# Shaping a minibinder against an SRPBCC family protein

The target is an SRPBCC family protein from Actinomycetota.

Target sequence: MSRITVSIDIDAPRQRVWDEIAVLESHVEWMADAERIDFLTESRSGVGTRMEVLTVVGPLKTTDVMEFTAWDPPERMAIRHQGIVTGVGEFRLTELDGARTRFTWDEELTFPWHLGGAVTATFAAPVLRRIWMRNLKKLRARF

Starting binder: SEEERNRLLRREFERAFREFDREIPAGDGEALLLYEFMLRFIDRFARKHGLSPEIVRRMEEAAAAVVLARAAF

In silico complex, binder last:
């Protein structure tokens, strides 16, 4: 199990940042490798919403099923996800000085040992921090 | 034995992590470039230690799993 955390400060009030990220369909616009989101539930927000996400990186692709387990506007949403990698994740928004927001992305991931555990133990955190930080920079740029 | 060899290789790979951290591209976190970097690192390591194609394939699959993890939320 690997725990990975990244954060970025955004020059916008917390509610405005929440309003952007709460539109789950729009995540493909800042999540660089998310190609498509398909909802598996009629709901489009809130606890129990489930979605299937297609990820594409060059010739690689996979689908994951994600289910929202917490939805506490304007500060927190959380998921459980399943796919090649399983885990739980959270977006948390913290007010800085009334005009700015700290966005924190925190994940606990479990990589299958059968997929070359030395590679995952070595590469997961530094690689994923960089990929996810790129996504956060794209999100910040929308404000 | 095969098992002893695997344990030694894991230790050697983990020691190589510090080298990896210095060598990892300083770019903007583009997943495909990081995947290609991991593949080159794996290839060098496999040649140095004479790893079988089956072991290399598993390492490459793990590298793919890393870059595909959590691309969306």
């Amino acid at each position: 199990m690997s725990r990975i955390t990244v954060s970025i400060d955004i020059d916008a009030p917390r509610q405005r940042v929440w309003d952007e990220i709460a539109v789950l369909e729009s995540h493909v616009e800042w999540m660089a490798d998310a190609e498509r989101i398909d909802f598996l539930t009629e709901s489009r927000s809130g606890v129990g919403t489930r979605m299937e996400v297609l990820t594409v990186v060059g010739p690689l692709k996979t689908t994951d099923v994600m289910e929202f387990t917490a939805w506490d506007p304007p500060e927190r949403m959380a998921i459980r996800h399943q796919g090649i990698v399983t885990g739980v994740g959270e977006f948390r928004l913290t007010e800085l000085d009334g005009a700015r927001t700290r966005f924190t992305w925190d994940e606990e991931l479990t990589f299958p040992w059968h997929l070359g555990g030395a590679v995952t133990a070595t590469f997961a955190a530094p690689v994923l921090r960089r990929i996810w930080m790129r996504n956060l920079k794209k999100l910040r740029a929308r404000f | 034995s095969e098992e002893e060899r695997n344990r030694l290789l894991r230790r050697e790979f983990e020691r190589a992590f510090r080298e990896f951290d210095r060598e990892i591209p300083a770019g903007d976190g583009e997943a495909l470039l990081l995947y290609e970097f991991m593949l080159r690192f794996i290839d060098r390591f496999a040649r140095k230690h004479g790893l079988s194609p089956e072991i290399v394939r598993r390492m490459e699959e793990a590298a793919a799993a890393v870059v595909l993890a959590r691309a969306a939320f």

None of these binders has been made or tested, so every structure and outcome here is computed rather than measured.

## The binder's second and third helices

Round 1 makes the edits A62F and V67Y in the starting design, our first parent. Binder A62 touches target L115, G116 and V119, with a backbone hydrogen bond to L115, while V67 meets target I131. With both in place, the binder is predicted to fall far short of the parent. F62 shifts toward target F111 and F123, losing the hydrogen bond, and Y67 adds target V127. Either ring may be too bulky.

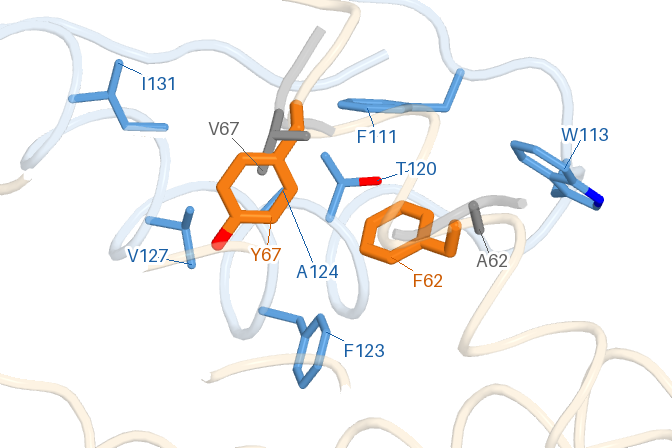
A62F and V67Y near target F111, F123, V127 and I131, with old side chains gray, new ones orange and target residues blue. Only one of the repeated predictions is pictured each time, with dashes for its possible hydrogen bonds; a bond that most other predictions lack is treated as absent in the text.

Round 2 tries M59V, shortening a side chain that rests on target V119. The predicted effect on binding is an improvement, and this becomes the parent. V59 has no steady target contact in this model, so the contacts do not explain the gain.

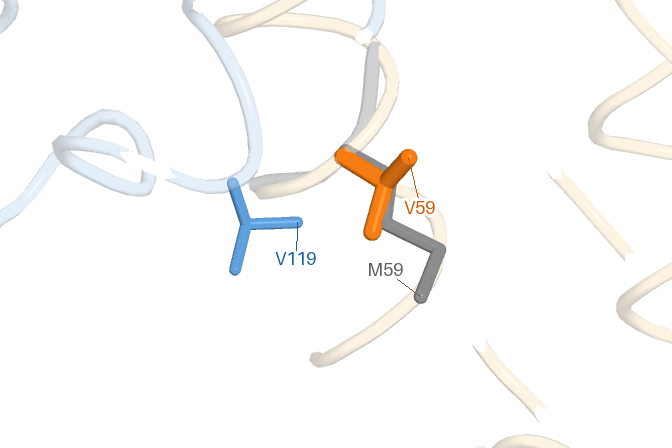
M59V beside target V119.

Round 3 assesses E30Y, replacing a glutamate that forms a salt bridge with target R134. The modelled binder does far worse than the parent. The tyrosine lies against target R130, I131 and R134, but probably cannot make up for the lost charge pairing.

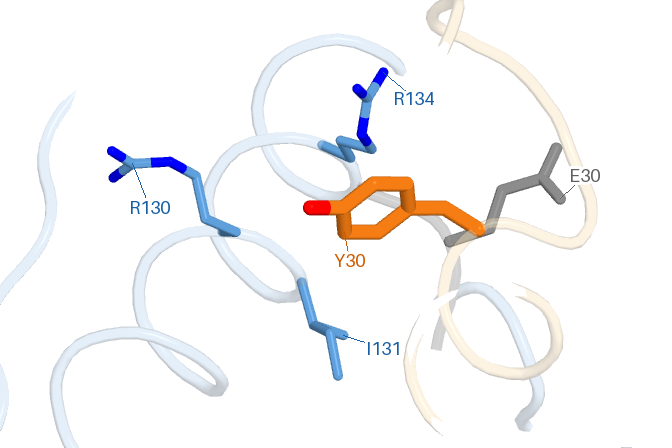
E30Y with target R130, I131 and R134.

Round 4 brings L34V to a leucine touching target V127, R130 and I131. The predicted complex is about as tight as before, so the parent stays. Valine keeps only V127, suggesting that leucine's longer reach is dispensable.

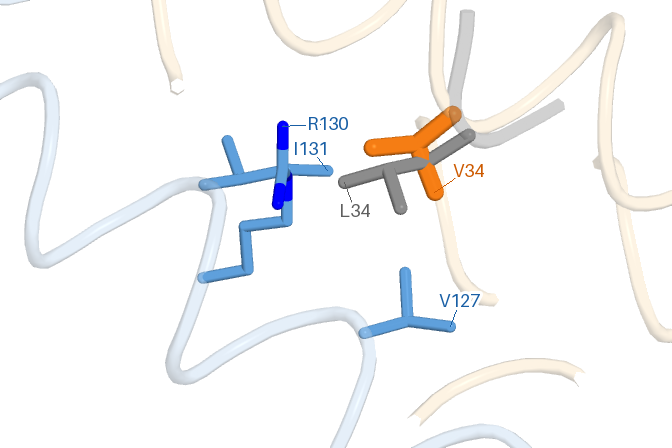
L34V with target V127, R130 and I131.

## The binder's tail and other contact points

Round 5 pairs F17E with F73M. Binder F17 lies on target T122, F123 and P126, while the terminal F73 nestles among target residues including M77, I79 and F91. The model estimates that the pair greatly diminishes binding. E17 keeps P126 and forms a salt bridge with target R130, and M73 loses M77. Lost aromatic packing at either site could be responsible.

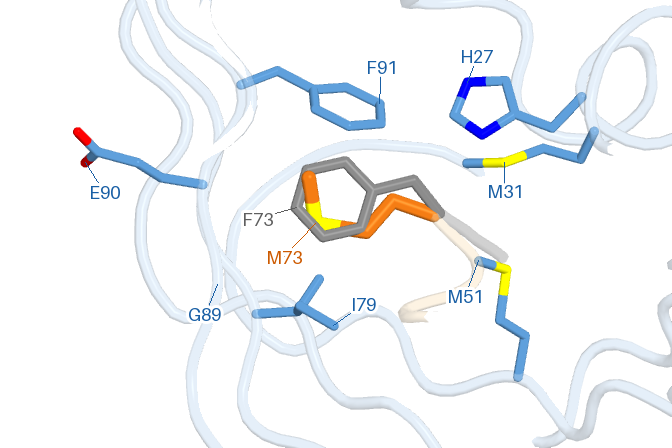
F73M among target H27, I79 and F91.

Round 6 replaces the same phenylalanines through F17R and F73E. This variant is expected to bind far less strongly than the parent. R17 retains only target P126, and E73 only target F91. Charged side chains seem poorly suited to these largely nonpolar sites, though the two effects cannot be separated.

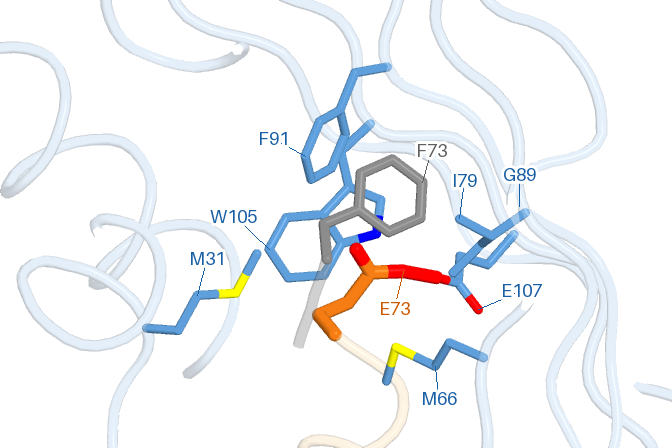
F73E among target I79, F91 and W105.

Round 7 combines L32F, at a helix 2 residue touching target V57 and G58, with A72V, at a tail residue touching target V53. With these in place, the binder roughly matches the parent in prediction, and neither is kept. F32 adds target P59 and V72 moves to target I79 and E107, with no evident net benefit.

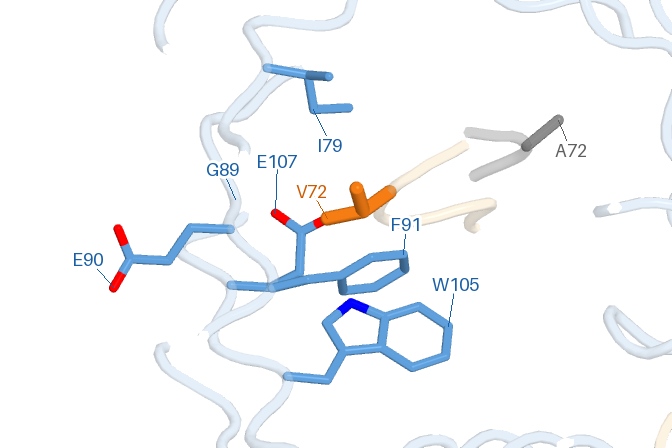
A72V near target I79 and E107, with the old binder laid onto the new pose.

Round 8 makes A69I, enlarging a residue next to target V85. The computed effect is a reduction in binding. Isoleucine also reaches target F111 and L128, but binder V66 loses its own contact with F111, so the added bulk may displace a neighbor.

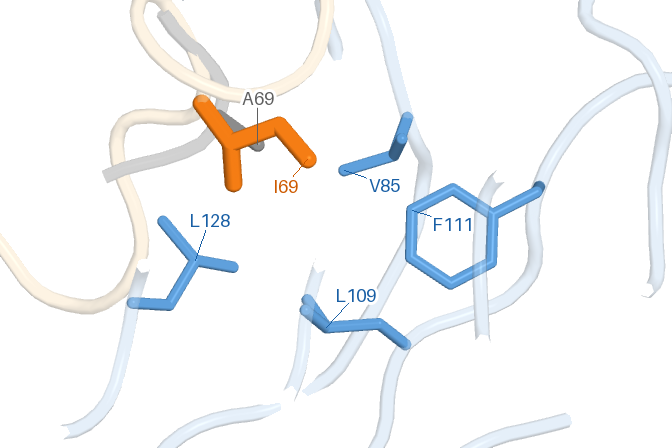
A69I with target V85, F111 and L128.

Round 9 assesses I24P and R70A. Binder I24 touches target P126, V127 and R130, while R70 meets target I131 and W132 and forms a salt bridge with target D33. The modelled binder performs like the parent, which stays. P24 only grazes R130, and A70 keeps I131 and makes a backbone hydrogen bond to W132. The salt bridge appears replaceable.

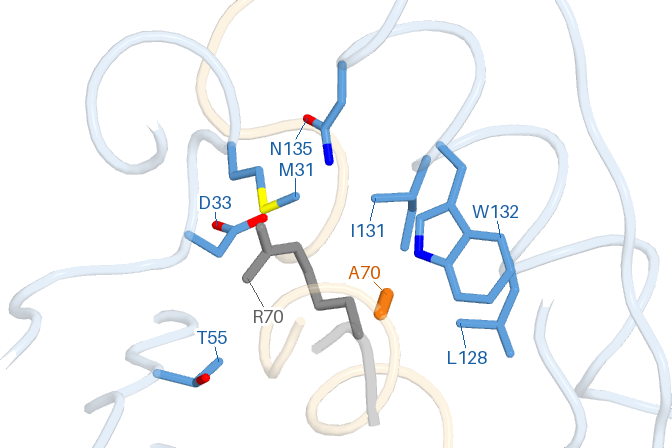
R70A near target D33, I131 and W132.

## Across the binder's helical face

Round 10 introduces V67W, where the valine touches target I131. The predicted complex is far looser than the parent's. Tryptophan turns to target V57 and L60, while binder A31 and L32 lose I131 and V57 respectively. As with tyrosine earlier, a large ring may not fit here.

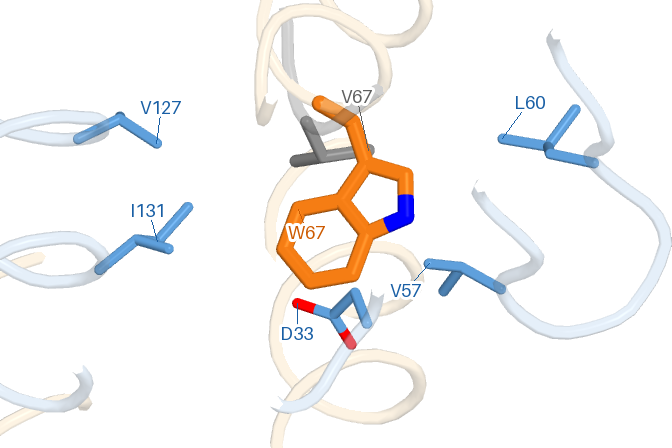
V67W among target V57, L60 and I131.

Round 11 tries A16G at a helix 1 alanine that just brushes target F123. The model estimates that it weakens binding. Glycine makes no steady contact, and its flexibility may destabilize the helix.

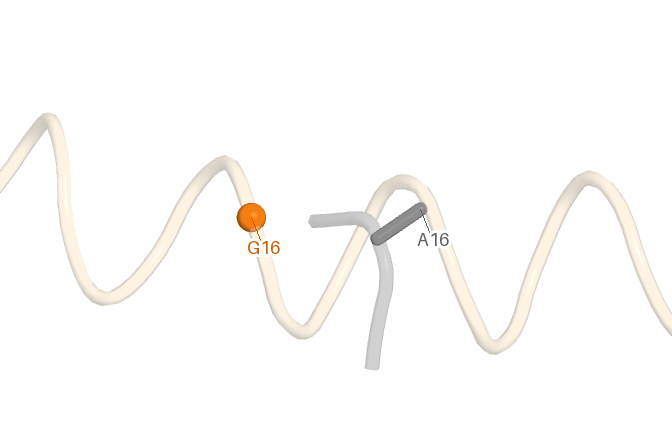
A16G, with the old binder laid onto the new pose.

Round 12 makes L34M, revisiting the leucine against target V127, R130 and I131. The variant is expected to bind less strongly than the parent. Methionine touches the same residues, so contacts offer no explanation. Since valine is tolerated, the site may prefer a branched, less flexible side chain.

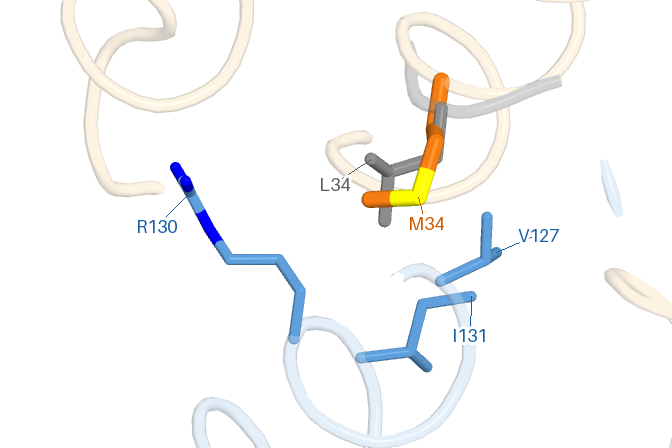
L34M with target V127, R130 and I131.

Round 13 places V66F in a nonpolar patch formed by target F111, A124, V127 and L128. With this edit, the binder is predicted to underperform the parent by a wide margin. The ring trades V127 and L128 for target T120 and F123, probably because it cannot fit where valine sits.

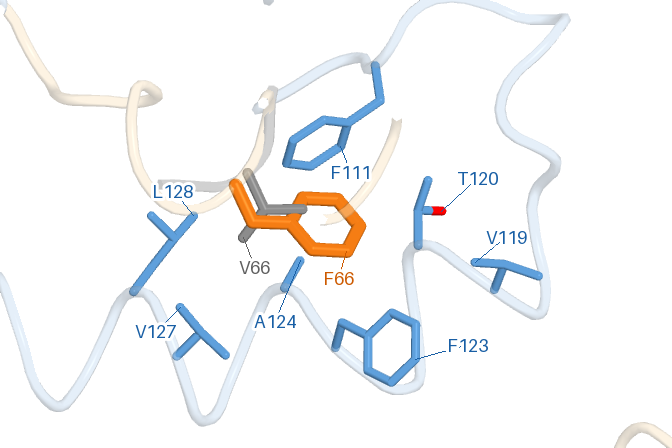
V66F among target F111, F123, A124 and L128.

Round 14 joins A26S, at a loop residue skimming target R130, with L32Y, beside target V57 and G58. The predicted effect is neutral, and the parent stays. S26 remains at the fringe and Y32 adds target P59, as phenylalanine does. Position 32 seems to have room for a ring without needing one.

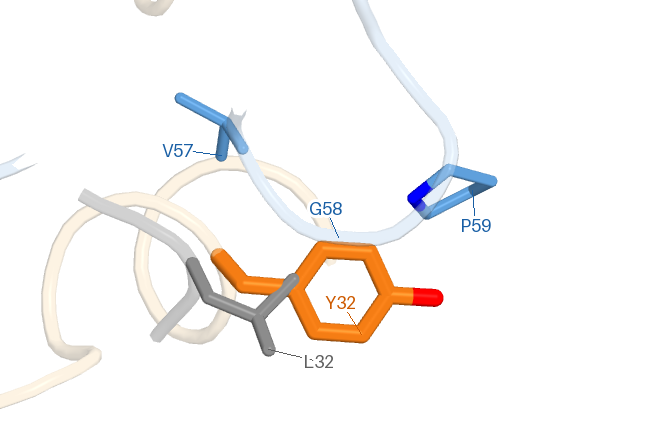
L32Y beside target V57, G58 and P59.

Round 15 assesses F17Q, removing the ring that lies on target T122, F123 and P126. The modelled binder falls far below the parent. Glutamine keeps only P126, hydrogen bonding to its backbone. This lone edit suggests that nonpolar packing at position 17 matters, consistent with rounds 5 and 6.

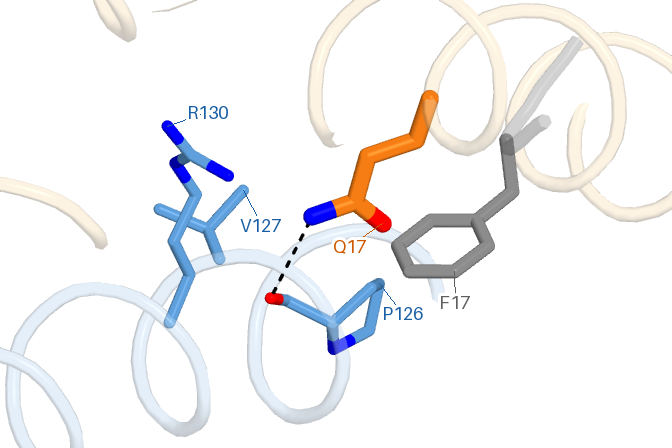
F17Q near target P126, V127 and R130, with the old binder laid onto the new pose.

Round 16 tries A64E next to target L60. The predicted complex is about as tight as the parent's, and the edit is not kept. Glutamate still touches L60, perhaps with its charged tip facing water.

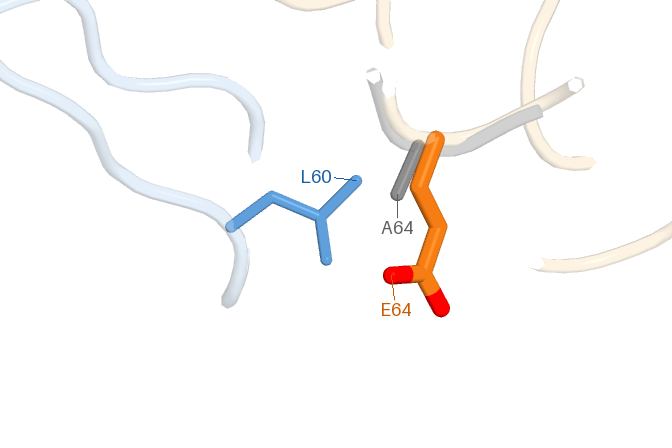
A64E beside target L60.

## The binder's loops and the interface rim

Round 17 makes I24E at the loop residue touching target P126, V127 and R130. The model estimates essentially no change in binding, so the parent stays. Like proline, glutamate only brushes R130, suggesting that isoleucine's contacts contribute little.

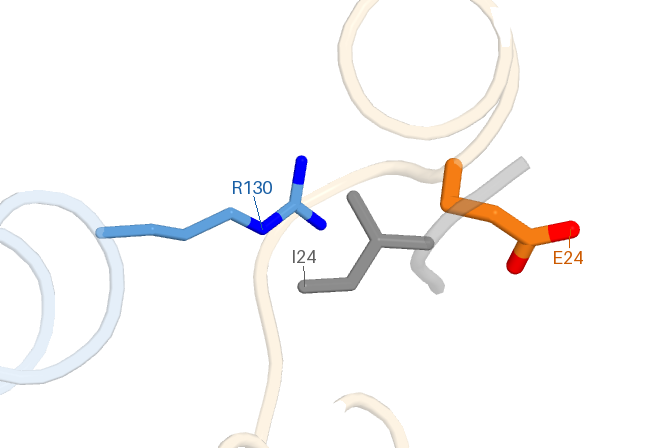
I24E near target R130, with the old binder laid onto the new pose.

Round 18 combines A69G and R70Q. Binder A69 touches target V85, and R70 meets target D33, I131 and W132. The variant is expected to bind more strongly and becomes the parent. G69 makes only glancing contacts, while Q70 keeps I131, swaps the D33 salt bridge for a hydrogen bond and adds a backbone hydrogen bond to W132. Glycine may let the tail settle, or glutamine may fit better; neither edit is tested alone.

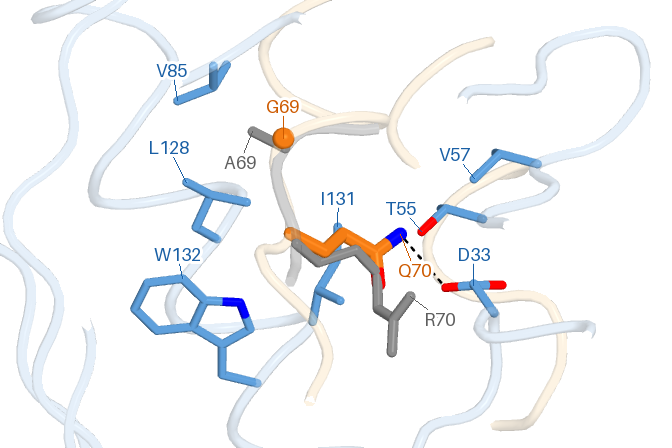
A69G and R70Q near target D33, V85, I131 and W132.

Round 19 tries R10L at a helix 1 arginine that scarcely reaches target T122. With it in place, the binder is predicted to underperform the new parent. Leucine meets target A118, but binder N6 loses that contact and binder L9 loses target V119, hinting at an unfavorable shift of the helix.

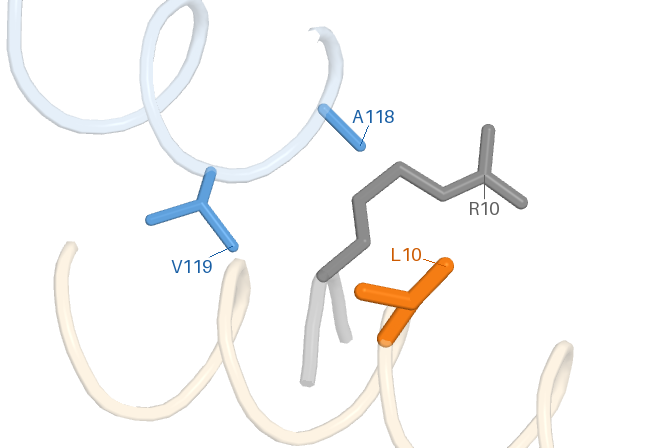
R10L near target A118 and V119, with the old binder laid onto the new pose.

## The whole interface

The best design carries M59V, A69G and R70Q, and its predicted binding is far better than that of the starting design.

Final binder: SEEERNRLLRREFERAFREFDREIPAGDGEALLLYEFMLRFIDRFARKHGLSPEIVRRVEEAAAAVVLGQAAF

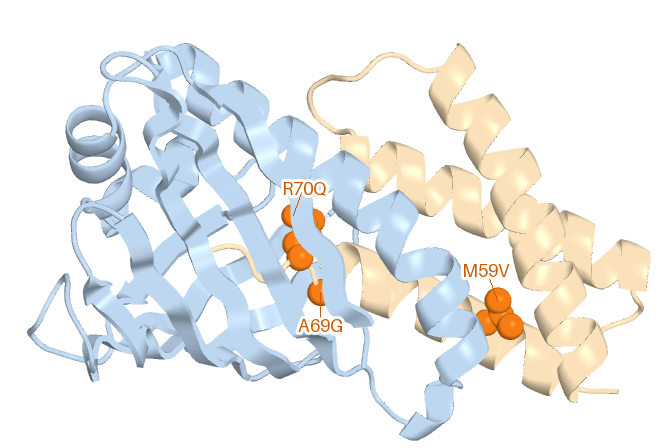
The final complex, with the target pale blue, the binder pale orange and side chains that differ from the start as orange spheres.

The predictions favor a nonpolar face against the target helix bearing F123, P126, V127 and I131. On the binder, that means phenylalanine at 17, leucine or valine at 34, and compact valines at 59, 66 and 67. Beside this face, binder E30 supplies a negative charge near target R130 and R134.

In the binder's tail, the predictions favor G69 and Q70 together, with the glutamine hydrogen bonding to target D33. Binder F73, lodged against target M77, I79 and F91, looks worth keeping, although it is only ever changed alongside F17. Binder positions 24, 32 and 64 appear more forgiving.

The models argue against polar replacements for binder F17, tyrosine at 30, methionine at 34, glycine at 16 and leucine at 10. They also disfavor added bulk at 66, 67 and 69, and possibly 62, where larger side chains reach new target residues yet the predicted binding falls.